The target was DNA polymerase subunit beta from Mucilaginibacter.

Target sequence: MLQDSPIFQSQEFINLCEVHKIKELYAFGSLAKGTATDDSDVDLIVELYETDPVFKGKLLLSLYSKLESYFKKKVDLLTFDSIKNPILEEYIGTSKQIVYARELQES

Starting minibinder: MTDEELFERARRGYRKAMRLLKRMEEEADRNPELFEEDEELMEQIYGIAAALQSTGPDDPERLETLQREVVRVAEEFARRIAARRRR

Folding the sequences together gives this model.
């Protein structure tokens, strides 16, 4: 449902994800729960194809900056491997919604 | 402190650290000749970014340590820029 929103279907957003070689991107928090306001942050979790930690760090810095510019809001950008707490993992897992998947774009 | 409060505090800390690292990268891009001998500083910036990626919101002490490292690197970054701009 959230992925059908115009902001996640725009060519600009899709190109941004493709340039950074995103495998999957999820929203969570207020945006995913439908409680977001104009003042709400954008909470995202990303999975990248890149596996080298230093190069992955560089991609995340670039992606963070580009996403804040795109949404015109503060962005929290996490990866799944940064979430080790089972309670937080369950919280995010129950609220998260996919907003980009490379495999879905190829269909 | 509740789990939700701990998570939100960690997210704010993460955002501050990432913004400062990004600002340092942008300043280095504007001043490429100042950083030809400072390639190791850029590697430190990216290494800290990688360490932030491996640190979850459930480890607030490590996040605070990484935030202090970001500030220390930023102060060294600023000192080198000031020193190299003098005649």
């Amino acid at each position: 449902m959230l992925q059908d929103s115009p902001i996640f279907q725009s060519q600009e957003f899709i190109n941004l994800c493709e340039v950074h070689k995103i495998k999957e991107l999820y929203a969570f928090g207020s945006l995913a729960k439908g409680t977001a306001t104009d003042d709400s942050d954008v909470d995202l979790i990303v999975e990248l194809y890149e596996t080298d930690p230093v190069f992955k760090g560089k991609l995340l810095l670039s992606l963070y900056s580009k996403l804040e510019s795109y949404f015109k809001k503060k962005v929290d950008l996490l990866t799944f491997d940064s979430i080790k707490n089972p309670i937080l993992e369950e919280y995010i897992g129950t609220s998260k919604q996919i907003v980009y998947a490379r495999e879905l774009q190829e269909s | 402190m509740t789990d939700e409060e701990l998570f939100e505090r960690a997210r704010r800390g993460y955002r501050k650290a990432m913004r400062l690292l990004k600002r340092m990268e942008e300043e280095a891009d504007r001043n490429p000749e100042l950083f030809e001998e400072d390639e190791e500083l850029m590697e430190q910036i990216y290494g800290i970014a990688a360490a932030l990626q491996s640190t979850g919101p459930d480890d607030p002490e490590r996040l605070e340590t990484l935030q202090r490292e970001v500030v220390r690197v930023a102060e060294e970054f600023a000192r080198r820029i000031a020193a190299r701009r003098r005649r």

All structures and outcomes here were predicted by computer, and none was measured in an assay.

The first step made the substitution R15N in helix 1 of the binder. The starting design had no reliable placement on the target, so R15 had no assignable partners. Introduced into this binder, R15N was a setback for predicted binding and was discarded. The variant could not be placed either, leaving the cost of the shorter, uncharged side chain unexplained.

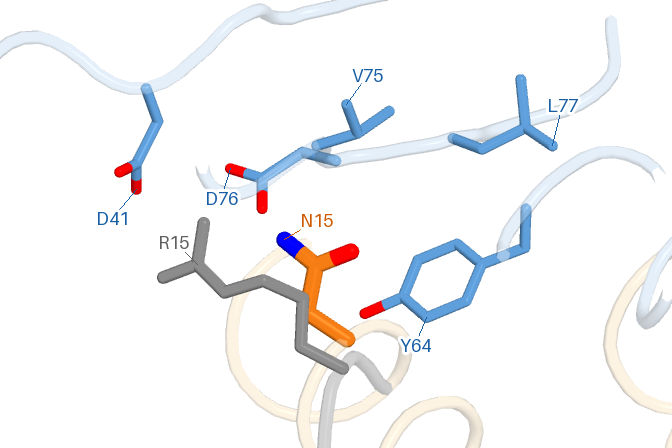
R15N is shown near target D41, Y64 and D76, with the old side chain gray, the new one orange and target residues blue. These views use one predicted model apiece and draw its polar contacts as dashes; the text counts only contacts that most of the models share.

Step 2 combined L21K and E26D in helix 1 with D58S in a loop, again at positions without known partners. Predicted affinity diminished versus the starting design, which was kept. The binding mode remained uncertain, and the loss could not be traced to any one substitution.

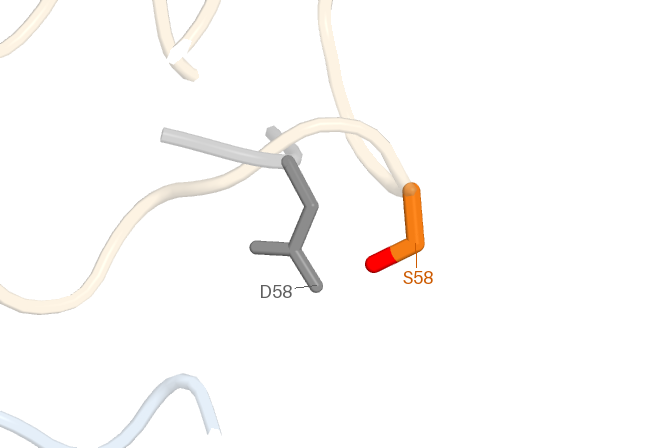
D58S is shown with the old binder laid onto the new pose and no target residue close enough to draw.

Step 3 returned to the unplaced R15 with R15W. The computed binding call was a loss, and arginine stayed. The large aromatic ring produced no dependable pose. Both replacements at this position had removed a positive charge, which may have mattered, but no contacts were available to support that inference.

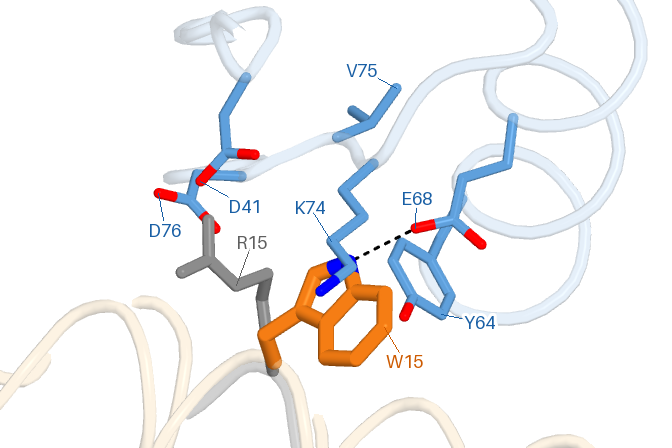
R15W is shown near target Y64, E68, K74 and D76.

Step 4 made E4A near the start of helix 1, where the glutamate likewise had no defined contacts. Predicted binding was up, and E4A was carried forward. The binder could now be placed on the target, although A4 made no consistent contact with it. Alanine might have helped by removing a negative charge or altering the helix, but the contacts did not explain the gain.

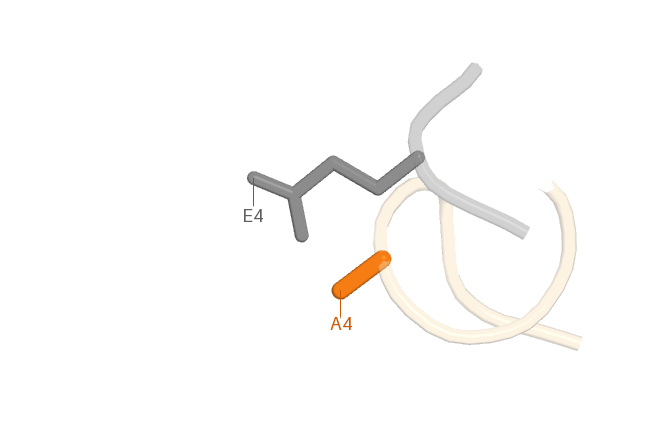
E4A is shown with no target residue close enough to draw.

Step 5 reversed the neighboring charge with D3R, replacing an aspartate that had no regular partner on the target. The substitution was a setback for modelled binding and was dropped. The pose became uncertain again. Aspartate often stabilizes the first turn of a helix, so an indirect effect on the binder was plausible.

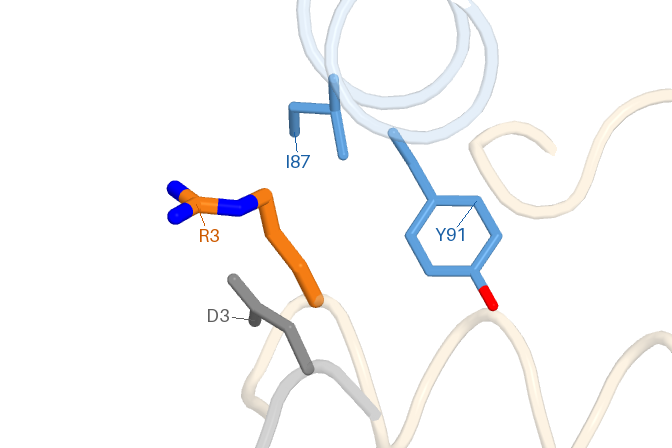
D3R is shown with target I87 and Y91.

Step 6 made Q53V in helix 2. The glutamine had rested against target L60 and formed backbone hydrogen bonds with target T79 and S82. Predicted affinity improved greatly over the best design so far, and Q53V was kept. Valine preserved the backbone-to-backbone bond with T79 and nestled against target L60, L77 and L78. A compact, nonpolar side chain probably suited this leucine cluster better than a polar amide did. Elsewhere, binder D58 gained a hydrogen bond to the backbone of target K84, while binder F7 and Y14 lost contact with target F28 and D76, respectively.

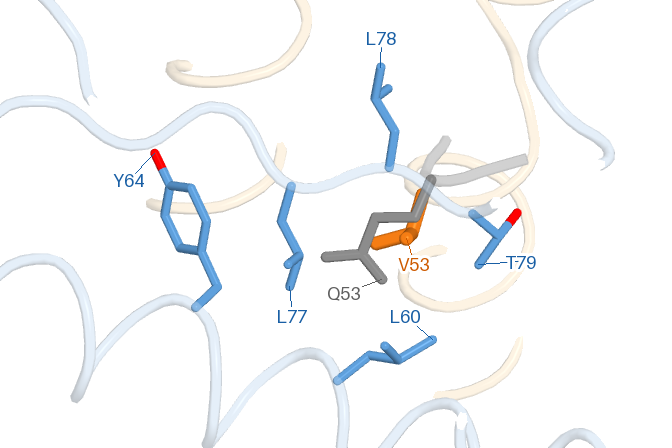
Q53V is shown among target L60, L77, L78 and T79.

Step 7 made R11H in helix 1, where arginine had lain against target D76 and L78 and formed a salt bridge with D76. The predicted binding call was a loss, so R11 remained. Histidine only grazed those residues, and the bond from binder D58 to target K84 disappeared. Shorter and mostly uncharged, histidine probably suffered from the missing salt bridge.

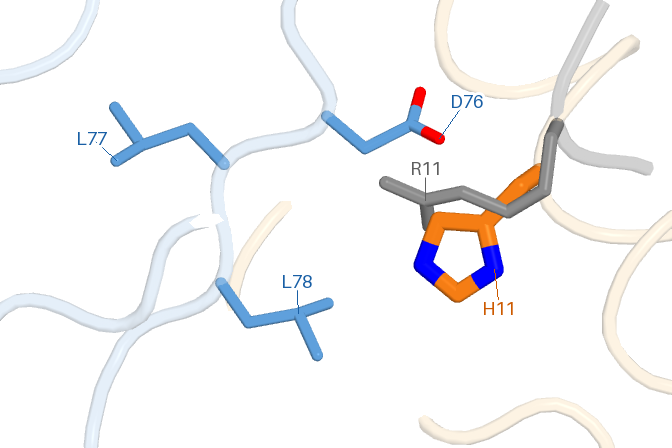
R11H is shown beside target D76, L77 and L78.

Step 8 made Y46F in helix 2, removing the hydroxyl from a ring that covered target V54, G57, K58 and L61. Computed binding was down, and tyrosine stayed. Phenylalanine touched the same residues, although binder D58 again lost its bond to target K84. The result suggested a role for the hydroxyl that the local contacts did not reveal.

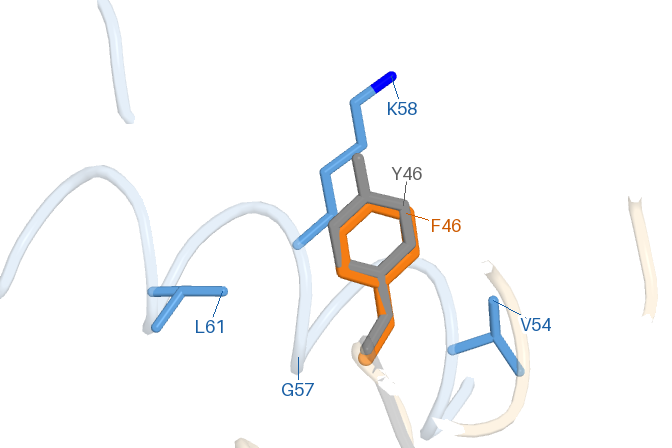
Y46F is shown against target V54, G57, K58 and L61.

Step 9 replaced the same tyrosine, on the same target patch, through Y46H. This was a large setback for predicted binding and was rejected. Histidine reached target G57 and K58 but no longer V54 or L61, suggesting that the smaller, more polar ring covered the nonpolar surface poorly. Helix 1 changed partners too: binder M18 and K22 left target L61, K22 turned to target Y64 and E68, and binder R19 approached the like charge of target K74.

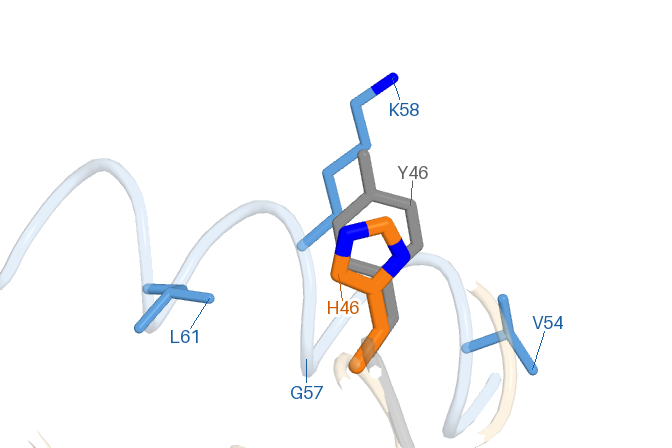
Y46H is shown with target V54, G57, K58 and L61.

Step 10 made D58H in the loop after helix 2. The aspartate had touched target N85 and hydrogen-bonded to the backbone of target K84 and N85. Predicted affinity was roughly retained, and the best design so far stood. Histidine leaned on target L88 instead. Binder R11 gained a salt bridge to target D41 but left L78, and binder G56 lost its backbone bond to target S82, so gains and losses may have cancelled.

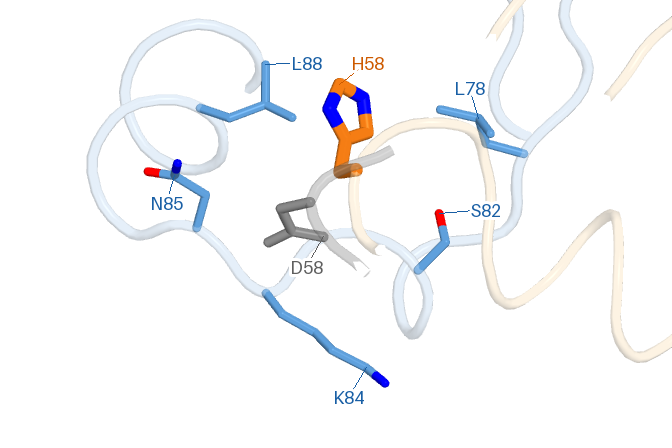
D58H is shown near target S82, K84, N85 and L88.

Step 11 paired F7V in helix 1 with A50V in helix 2. F7 had contacted target L88, whereas A50 had only brushed target P53, G57 and L60. The modelled binding call was a gain, and both substitutions were carried forward. V7 had no lasting contact, while V50 pressed against target K56. Binder Y14 gained contact with target Y64, and binder S54 a hydrogen bond to target T79, although the links from binder R11, G56 and D58 to target L78, S82 and K84, respectively, were lost. Valine may have filled space that A50 had left open, but neither substitution was tested alone.

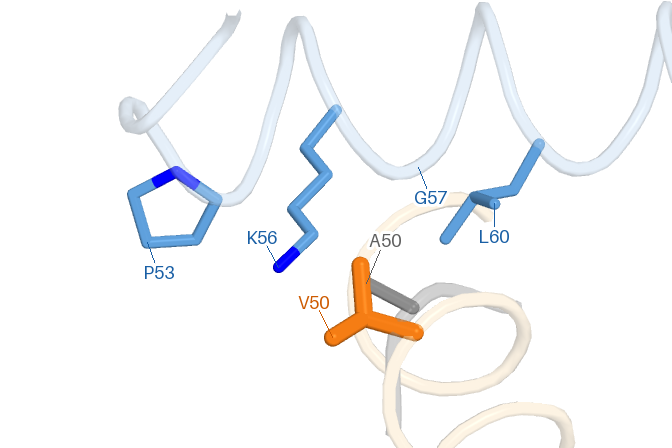
A50V is shown beside target P53, K56, G57 and L60.

Step 12 made E25W in helix 1, where glutamate had touched target L61. Predicted binding was down, and E25 stayed. Tryptophan spread over target L61, S62 and S65, but binder Y14, R15 and M18 lost their packing against target Y64, K74 and L61, respectively. The bulky ring probably shifted the helix, at a cost that new contacts along it did not repay.

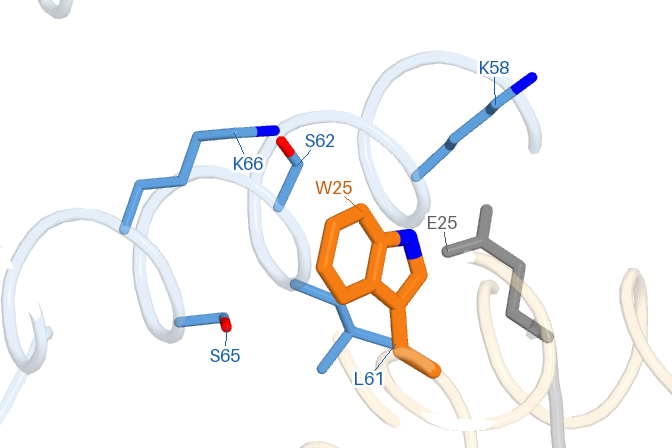
E25W is shown near target L61, S62 and S65.

Step 13 made E43A in helix 2, trimming a glutamate that had rested on target V54. Introduced into this binder, E43A was a severe setback for predicted binding and was discarded. The variant could no longer be placed reliably. That modest contact hardly explained so large an effect, and the glutamate's charge may also have contributed.

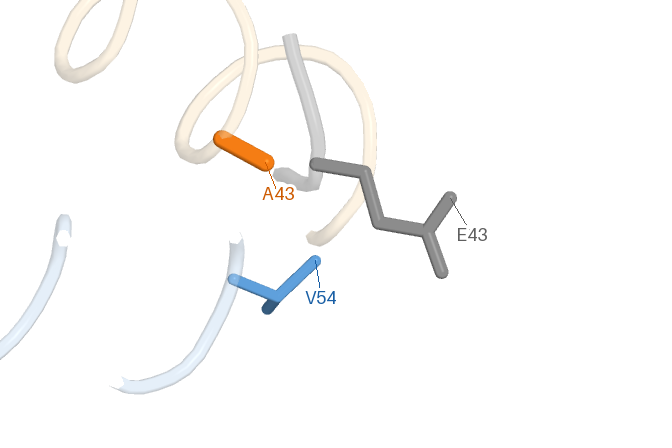
E43A is shown beside target V54, with the variant laid onto the earlier design's pose.

Step 14 made K22L in helix 1, where lysine had lain along target L61 and S65. Computed affinity stayed near that of the best design so far, and the substitution was not adopted. Leucine kept both partners and added target Y64, while binder E25 lost target L61. The position apparently depended more on an aliphatic surface than on a charge.

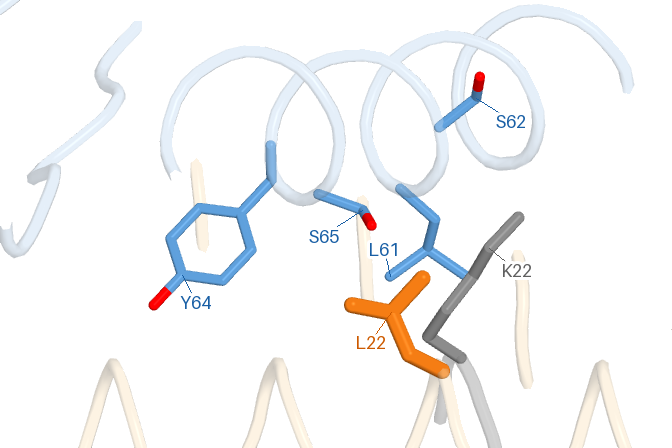
K22L is shown against target L61, Y64 and S65.

Step 15 made V53F, enlarging the helix 2 residue seated among target L60, L77 and L78. The predicted binding call was a large loss, so valine remained. Phenylalanine kept target L60, L77 and the backbone bond to T79, but exchanged L78 for L61 and Y64. Binder Y14 lost target Y64, and binder M18 and K22 lost target L61. The ring seemed too large for the site, taking surface that helix 1 had occupied.

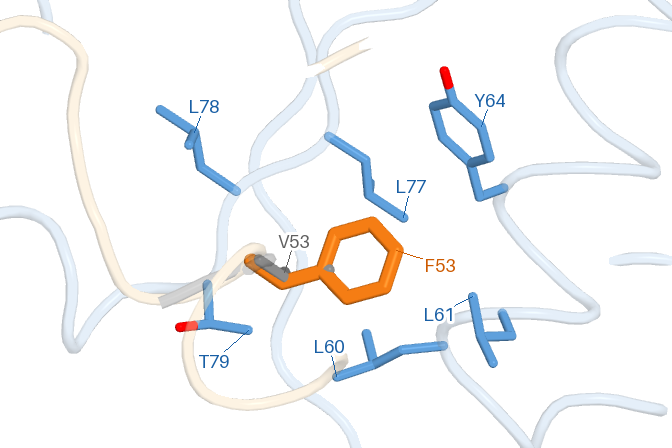
V53F is shown among target L60, L61, Y64, L77 and L78.

Step 16 tried D58S alone, at a loop position then hydrogen-bonded to target N85. Modelled binding was flat, and D58 stayed. Serine made only glancing contact with N85. Together with the histidine result, this suggested that the aspartate's hydrogen bonding contributed little.

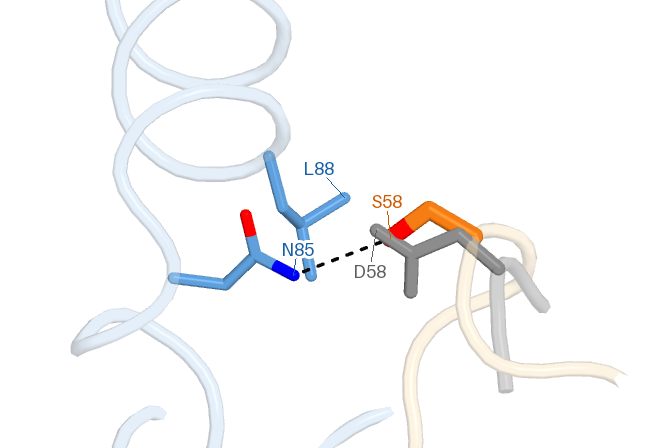
D58S is shown near target N85 and L88.

Step 17 combined R11K in helix 1 with A74G in helix 3. R11 had packed against target D76 and formed a salt bridge with it, while A74 had no persistent target contact. The pair was neutral for predicted binding and was not kept. Lysine bridged to target D41, D43 and D76, and G74 remained without a partner. Either positive side chain appeared to suit this acidic patch, although a cost from glycine could have masked a benefit from lysine.

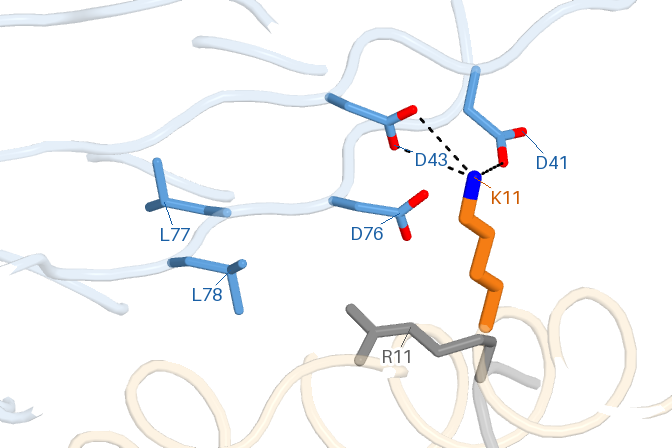
R11K is shown with target D41, D43 and D76.

Step 19 followed a smaller change, step 18, which is taken first: E25K in helix 1 together with A49R in helix 2, both at residues that had touched target L61. Predicted affinity diminished sharply, and both substitutions were dropped. No trustworthy pose remained. Arginine may have been too large for the alanine's space, and added positive charge near target K58 may have been unfavorable, but the two effects were not separated.

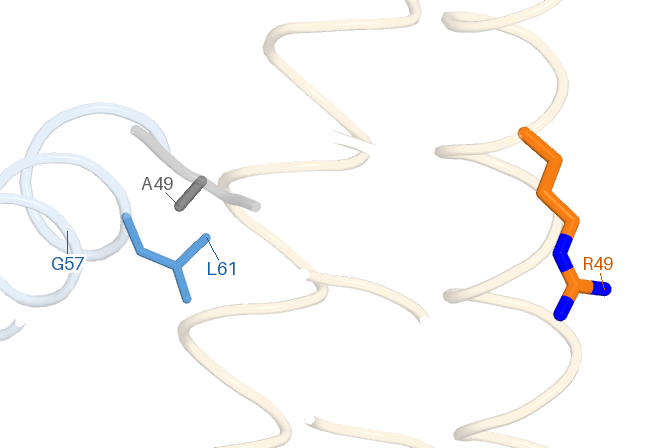
A49R is shown near target G57 and L61, with the variant laid onto the earlier design's pose.

Step 19 made R11K, Y14R and R19H in helix 1. R11 had paired with target D76, Y14 had touched target Y64 and hydrogen-bonded to the backbone of target L77, and R19 had formed a salt bridge with target E68. The computed binding call was a gain, and all three were kept. K11 bridged to target D41 and D43, R14 bridged to target D76 and lay against L78, and H19 touched and hydrogen-bonded to target E68. Binder R15 gave up its salt bridges to target D41 and D76. Sharing the acidic patch between K11 and R14 may have helped, though no single substitution could be credited.

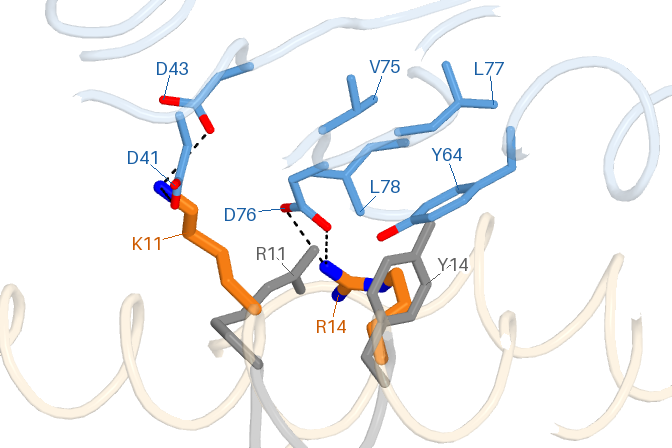
R11K and Y14R are shown with target D41, D43, Y64, D76 and L78.

This was the best design overall. It carried E4A, F7V, R11K, Y14R, R19H, A50V and Q53V, had a confidently modelled interface, and was predicted to bind far better than the starting design.

Final sequence: MTDAELVERAKRGRRKAMHLLKRMEEEADRNPELFEEDEELMEQIYGIAVALVSTGPDDPERLETLQREVVRVAEEFARRIAARRRR

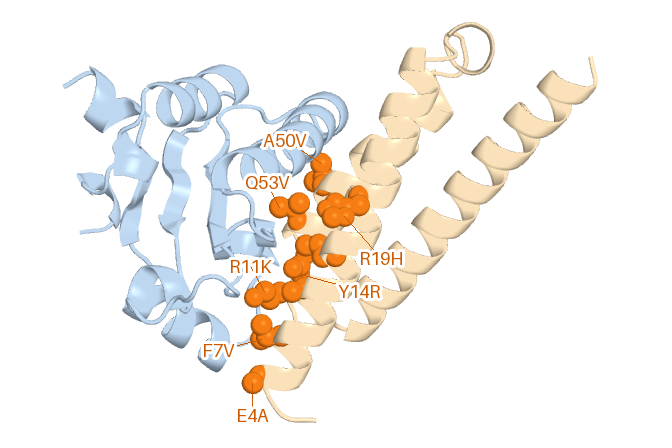
The final complex is shown with the target pale blue, the binder pale orange and the side chains that differ from the start as orange spheres.

The predictions favored a binder that covered the target's nonpolar surface with closely fitted side chains. On binder helix 2, that meant valine at position 53 against target L60, L77 and L78, with its backbone bonded to target T79. It also meant tyrosine at 46 across target V54, G57, K58 and L61, and glutamate at 43 beside target V54. Valine at 50 belonged to a favorable pair of substitutions.

On binder helix 1, the predictions favored positive side chains at 11 and 14 facing target D41, D43 and D76, with a polar partner for target E68 at 19, although the evidence for 14 and 19 came from a combined step. Binder M18, L21, K22 and E25 surrounded target L61. Binder position 22 tolerated leucine, and loop position 58 tolerated histidine or serine.

The predictions disfavored bulky rings at binder positions 25 and 53, histidine at 11, phenylalanine or histidine at 46, alanine at 43, and positive charges introduced together at 25 and 49. Away from the interface, they favored alanine at 4 and disfavored arginine at 3, for reasons the contacts did not show.